# Refining a minibinder against a bacterial GTP pyrophosphokinase

Target, bacterial GTP pyrophosphokinase (possibly a single domain): MSTLERAIVIAAETHEGQLDKADAPYVLHPLRMMLSLSTSDERITAVLHDVVEDCGVSLEMLRAEGFSEQVLEAIDSVTRRVDESYEEFVLRAASNPIGRRVKLADLRDNSDLSRIAHPTAHDYDRIEKYHRAMDTICALEGSDGS

Starting minibinder: GFSEKFEQILAKFMEVMQSGNPAQLEALKAKVKAFMEELEKDDDEENKREKREFKTVLKLILLAIADDLANQ

Structure prediction before any mutation:
Amino acid sequence: MSTLERAIVIAAETHEGQLDKADAPYVLHPLRMMLSLSTSDERITAVLHDVVEDCGVSLEMLRAEGFSEQVLEAIDSVTRRVDESYEEFVLRAASNPIGRRVKLADLRDNSDLSRIAHPTAHDYDRIEKYHRAMDTICALEGSDGS
Amino acid sequence: GFSEKFEQILAKFMEVMQSGNPAQLEALKAKVKAFMEELEKDDDEENKREKREFKTVLKLILLAIADDLANQ
Repeated sequence: MSTLERAIVIAAETHEGQLDKADAPYVLHPLRMMLSLSTSDERITAVLHDVVEDCGVSLEMLRAEGFSEQVLEAIDSVTRRVDESYEEFVLRAASNPIGRRVKLADLRDNSDLSRIAHPTAHDYDRIEKYHRAMDTICALEGSDGS
Repeated sequence: GFSEKFEQILAKFMEVMQSGNPAQLEALKAKVKAFMEELEKDDDEENKREKREFKTVLKLILLAIADDLANQ
């Protein structure tokens, strides 16, 4: 089984040179998500959550690295598919116990206004969408018996 | 070995980043820089890939510490 340390190396190498909209290293986003989570599988999934969608890394490459099928299923659950609506994506991510936790961390980090110097109306609209998605996921957790 | 020191630094990083204590962040930064110098001075070719991977993560840790301190 591969380690959290290996996952962090992969993320750091695959996101190298990538910047966020504030010109900070993009890799700090998955790293903050990882730090907010508690289990090894959640942390590995968070660290790798964008390498498949954004960086040309396949789930088969991650399997060859020794990541478990449970982790691979979680990464898949938080990787948006072609022609999938945002609402469909949120529900699919929420159906995976690890993916649900990772998607919540993702939404929280993307909703953090403290890293937006001059928020526009579009920023507030996007953050409102994210809060609705968080409400949807939390409602599903309550129905599963918290 | 280096593997044991690396794991200790990563565990401390996760602990210190959750607390956000500036003195602990600065102390960790100093430990990371010292370990990077130790890796750089080691001439052993056998562990070259592992050392490169450790340096990559240590640089990321330094970036994360700097970002956290700047946003306090």

All structures and binding changes described here came from computational prediction, not from experiments.

## F13→M, R52→M and E53→P

With F13→M, R52→M and E53→P, the modelled interface deteriorated sharply, and no reliable pose emerged. In the starting design, the first baseline, binder F13 lay against target L31 and L35, while R52 and E53 formed salt bridges with target E13 and R6, respectively. The variant removed both charges and put proline inside helix 3, probably disturbing it.

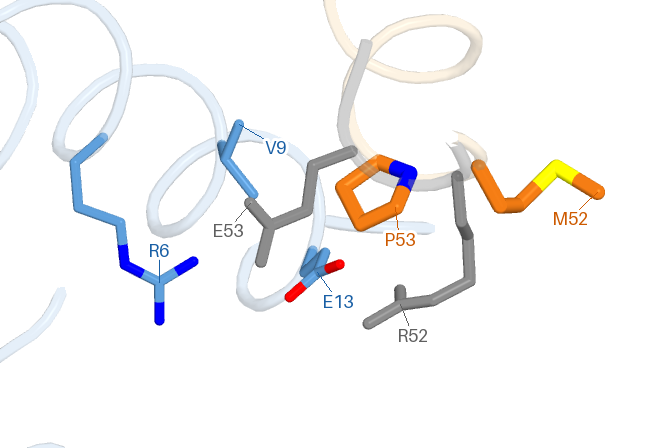
E53→P and R52→M are laid onto the earlier pose near target R6, V9 and E13, with old side chains gray, new ones orange and target residues blue. Only one of the repeated predictions is pictured each time, with dashes for its possible hydrogen bonds; the description keeps to bonds found in a majority of the models.

## F6→A and L10→H

The pair F6→A and L10→H was predicted to be strongly deleterious. Both helix 1 residues had rested on target E5, and L10 also touched target I8. Less bulk and more polarity may have weakened this packing, though the complex was too uncertain to tell.

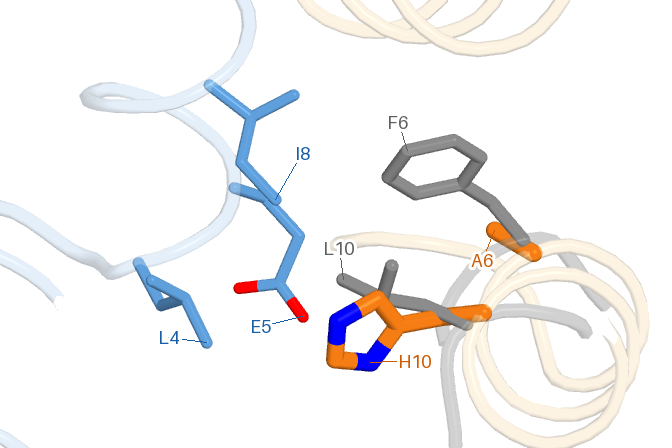
L10→H and F6→A are shown with target L4, E5 and I8.

## F6→I, L10→I and M17→V

Computed binding fell steeply with F6→I, L10→I and M17→V, and the binder could not be placed with confidence. The original residues covered target E5, I8 and L35. Their replacements were hydrophobic but branched at the β-carbon, which tends to limit reach and to suit helices less well.

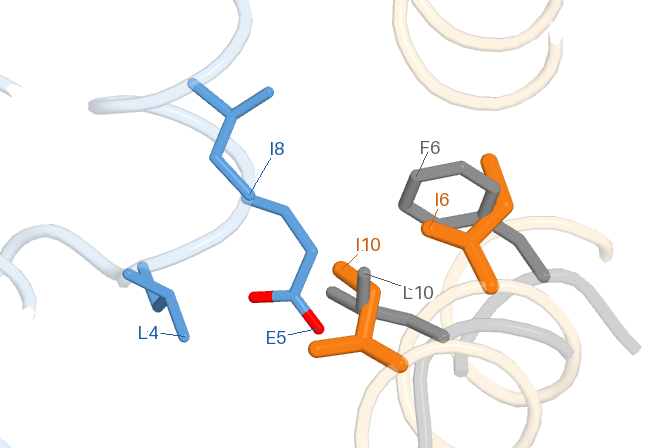
L10→I and F6→I appear beside target L4, E5 and I8.

## E53→D, V57→I and L60→A

Combining E53→D, V57→I and L60→A was inferior by the score and gave no dependable pose. Binder E53 had paired with target R6, V57 had touched target I8 and V9, and L60 had covered target V27 and L31. Aspartate shortened the charged side chain and alanine removed bulk, but the individual effects could not be separated.

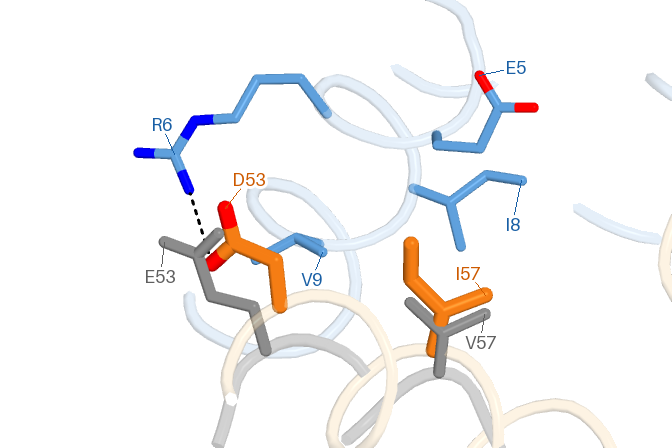
V57→I and E53→D are drawn with target E5, R6, I8 and V9.

## V57→I

On its own, V57→I greatly improved the modelled interface and became the baseline. Isoleucine kept the contacts with target I8 and V9 and added target E5, although binder L10 lost touch with I8. One extra carbon apparently fitted this helical surface better, a benefit the preceding combination had hidden.

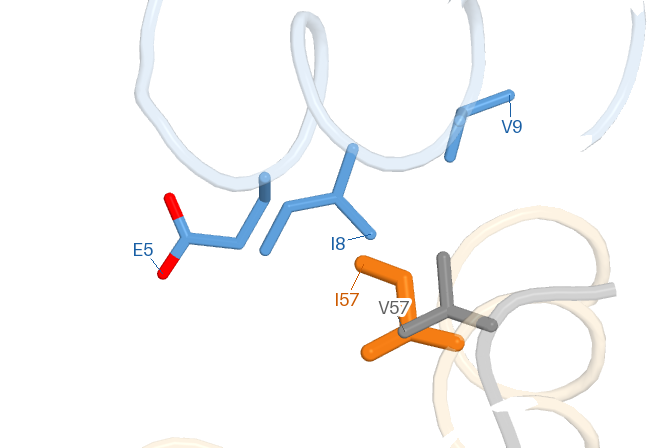
V57→I is shown against target E5, I8 and V9.

## T56→I, I57→K and L60→T

The variant carrying T56→I, I57→K and L60→T scored far below the baseline, with its placement unresolved. These helix 3 positions had covered target E5, I8, V9, V27 and L31. Lysine and threonine probably suited that largely nonpolar stretch poorly.

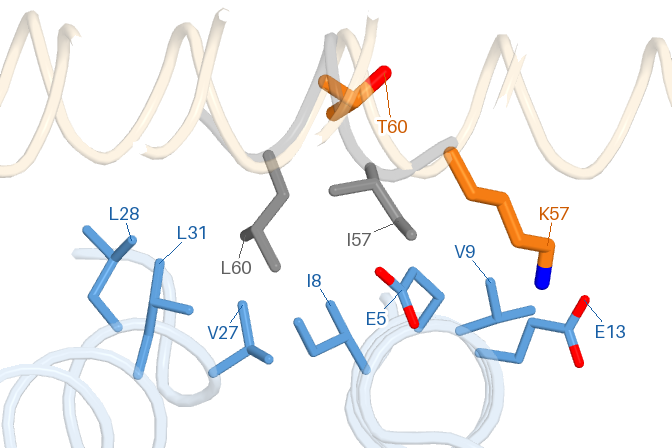
I57→K and L60→T are overlaid on the earlier pose with target E5, I8, V9, E13, V27, L28 and L31.

## M14→L, E53→M and L63→F

A large drop in computed binding followed M14→L, E53→M and L63→F. Binder M14 had contacted target M34, L35 and R43, whereas L63 only grazed target L28. Methionine at 53 could not keep the salt bridge to target R6, but without a trustworthy pose this remained just one possible cause.

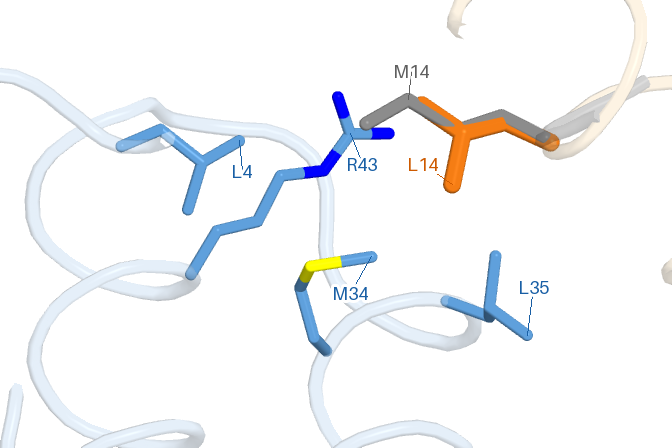
M14→L is superimposed on the earlier pose near target L4, M34, L35 and R43.

## E53→I and A64→V

Together, E53→I and A64→V were predicted to be highly deleterious, and the binder adopted a different pose. I53 still touched target V9 but lost the salt bridge to target R6. Position 64 moved from the fringe of target L28 and L31 to the target's loop residue P25. The charge pair may have helped to orient the binder.

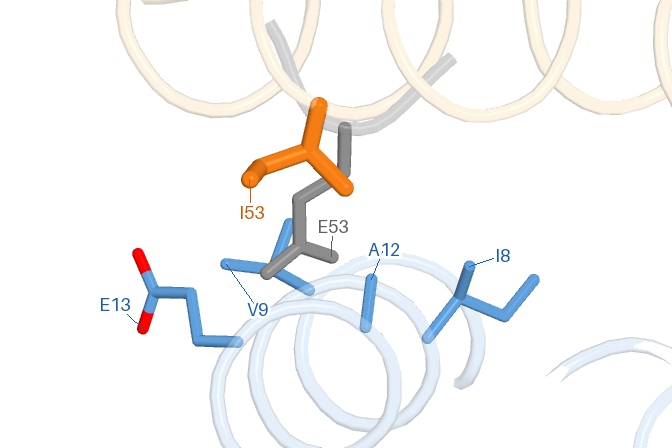
E53→I is shown with target I8, V9, A12 and E13, with the old binder laid onto the new pose.

## E7→I and L10→I

E7→I with L10→I made the modelled interface much worse and left the pose uncertain. Replacing binder E7 removed a like charge near target E5, which might have been expected to help. Any such gain was outweighed, perhaps because isoleucine fitted poorly where L10 had met E5.

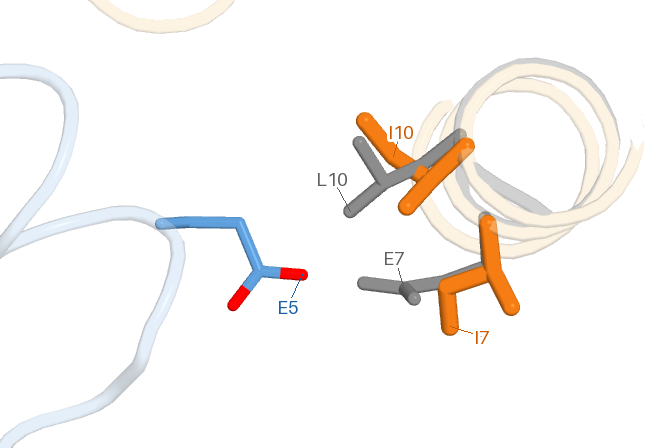
L10→I and E7→I are laid onto the earlier pose beside target E5.

## F13→W

The single change F13→W was markedly inferior by the score. The larger ring kept target L31 but exchanged target L35 for M34. These contacts did not explain so large a loss, though tryptophan may have been crowded in these surroundings.

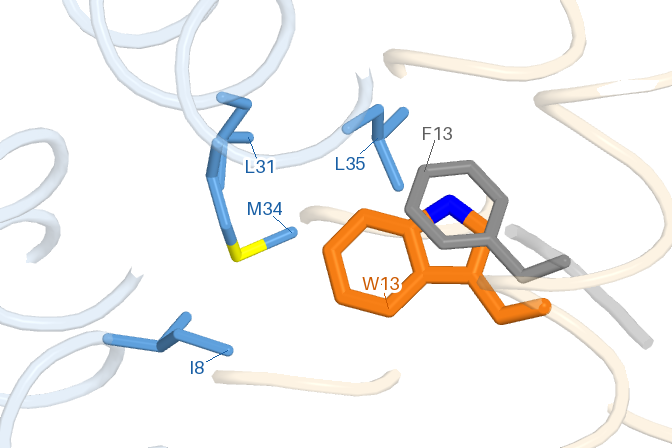
F13→W is drawn with target I8, L31, M34 and L35.

## L10→F and N71→R

Computed binding went up with L10→F and N71→R, and both were carried forward. Where leucine had touched only target E5, phenylalanine reached the hydrophobic target residues L4, I8 and M34. Near the end of helix 3, N71 had merely brushed target R115. Arginine formed a salt bridge with target D112, hydrogen-bonded to target S114 and lay against R115 despite their like charges. Either change, or both, could have supplied the gain.

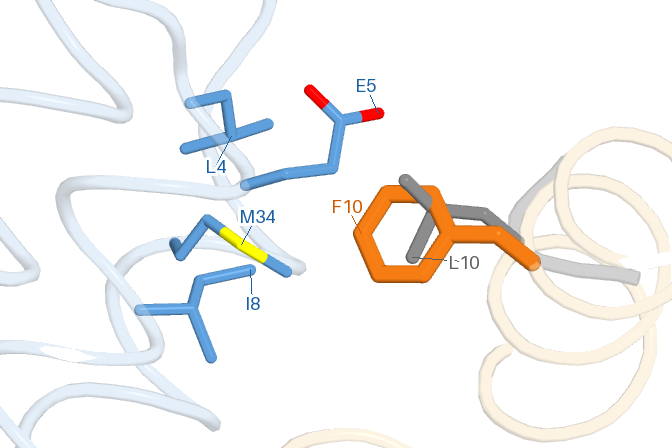
L10→F appears with target L4, E5, I8 and M34.

## R71→D

Reversing a charge with R71→D was predicted to be severely deleterious. The contacts with target D112, S114 and R115 disappeared, and aspartate made no stable ones of its own. This suggested that the site favored a long, positive side chain able to reach D112.

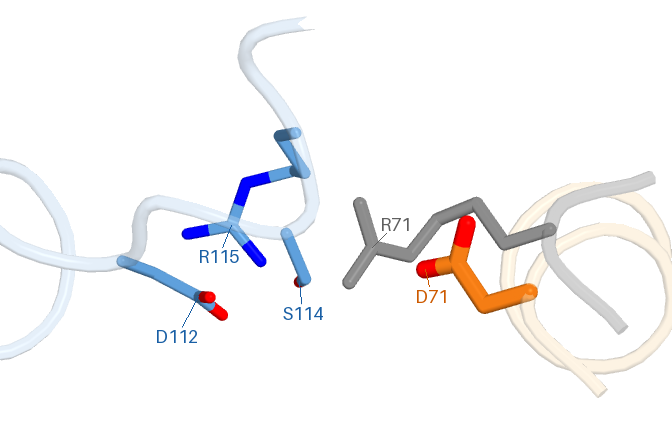
R71→D is shown near target D112, S114 and R115.

## F10→W, T56→I and D67→G

The modelled interface deteriorated greatly under F10→W, T56→I and D67→G. W10 retained target I8 and M34 but lost L4, I56 added target E13 to its V9 contact, and G67 gave up target L28. Binder F13 and M14 also lost target L31 and R43, respectively. An oversized ring or a helix loosened by glycine could have been responsible.

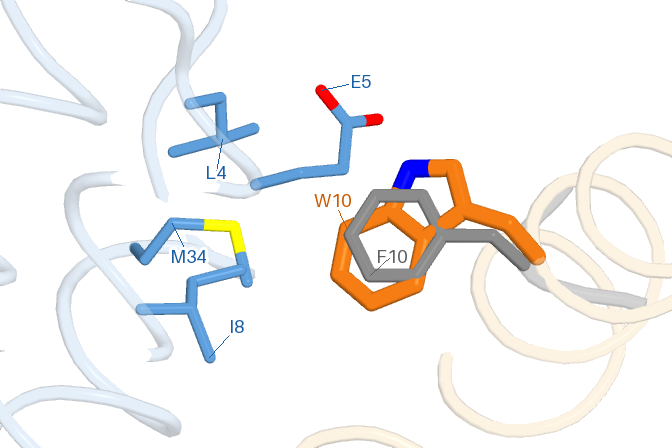
F10→W is displayed with target L4, E5, I8 and M34.

## M17→E

M17→E lowered computed binding. Glutamate still touched target L35, but presumably paid a price for placing a charge beside a hydrophobic residue. The distant salt bridge between binder R71 and target D112 also disappeared.

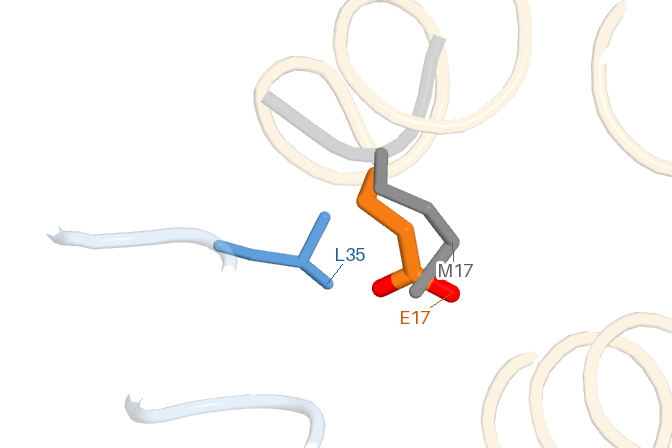
M17→E is shown beside target L35.

## F13→W and D68→E

Pairing F13→W with D68→E was predicted to be neutral, so the baseline stayed. W13 traded target L31 for M34 while keeping L35, and position 68 made no lasting contact in either form. Elsewhere, binder L60 gained target A12 and binder D67 formed a salt bridge with target R32, perhaps offsetting the loss of R71's bridge to target D112.

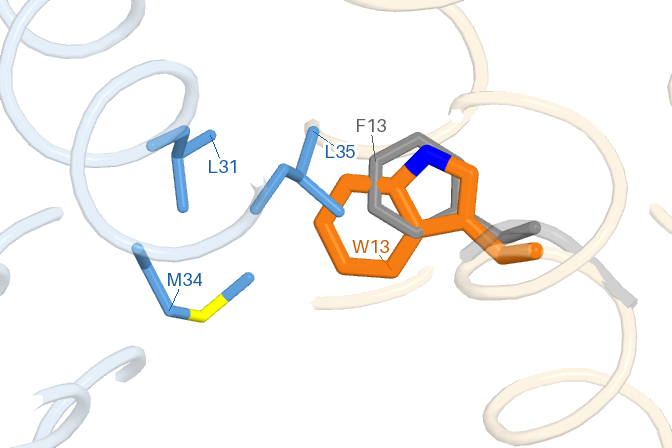
F13→W is pictured with target L31, M34 and L35.

## F10→V

Computed binding dropped sharply with F10→V. Phenylalanine had spanned target L4, I8 and M34, whereas valine held no steady contact. Hydrophobicity alone seemed insufficient at this position without the length to reach the target.

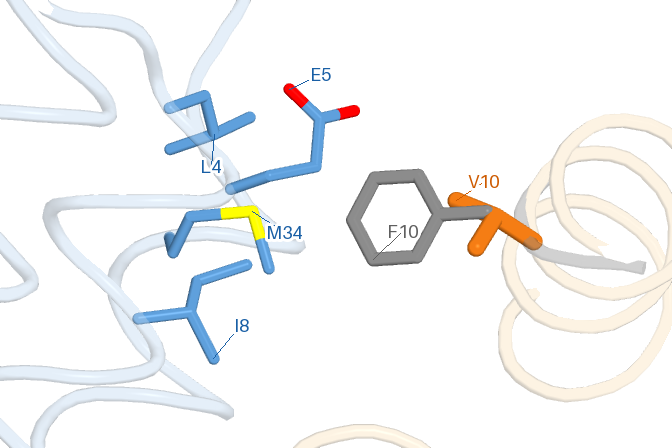
F10→V is drawn near target L4, E5, I8 and M34.

## F13→W, L60→A and A64→V

The combination of F13→W, L60→A and A64→V was superior by the score and became the baseline. W13 moved from target L31 and L35 to M34 and L35. A60 gave up leucine's packing on target V27 and L31, only skimming I8 and L31, while V64 turned light contacts with target L28 and L31 into firmer ones.

Binder F10 gained target E5, and D67 paired with target R32. Binder M14 lost target L35 and R43, and R71 no longer lay against target R115. All three changes had appeared in inferior variants, so their value seemed to depend on context. Possibly the small alanine made room for the two larger side chains.

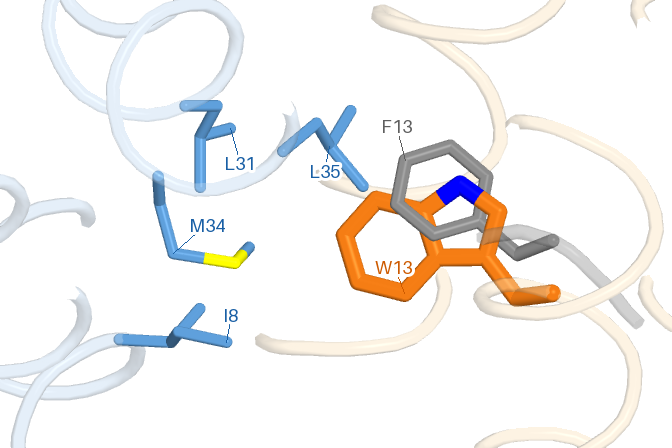
F13→W is shown among target I8, L31, M34 and L35.

## The resulting design

The best design carried L10→F, F13→W, V57→I, L60→A, A64→V and N71→R. It had a confidently modelled interface and scored far above the start.

Final sequence: GFSEKFEQIFAKWMEVMQSGNPAQLEALKAKVKAFMEELEKDDDEENKREKREFKTILKAILLVIADDLARQ

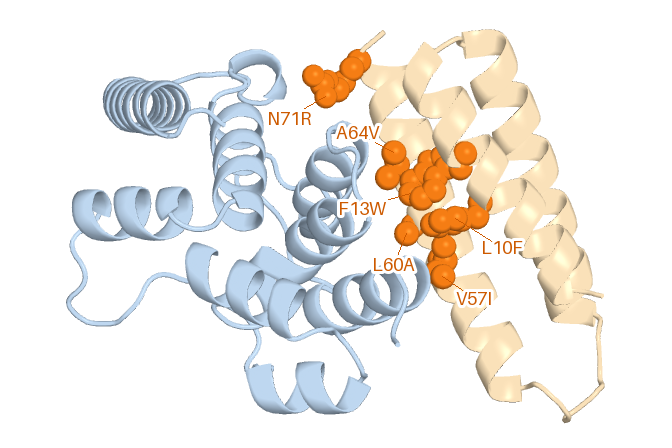
The whole complex is shown with the target pale blue, the binder pale orange and side chains that differ from the start as orange spheres.

## What the predictions favored

The predictions favored hydrophobic coverage of the target's helices. On binder helix 1, this meant phenylalanine at 10 against target L4, E5 and I8, an aromatic ring at 13 near target L35, and methionine rather than glutamate at 17. F6 and M14 completed that face. On helix 3, isoleucine at 57 against target E5, I8 and V9 gave the clearest single gain. Tryptophan at 13 was part of an improvement only alongside A60 and V64, the latter covering target L28 and L31.

Complementary charges surrounded this core: binder R52 with target E13, E53 with target R6, D67 with target R32, and R71 with target D112. Single changes argued against valine at 10 and a negative charge at 17 or 71. Less directly, combinations argued against replacing E53, putting lysine at 57, or placing proline or glycine within helix 3.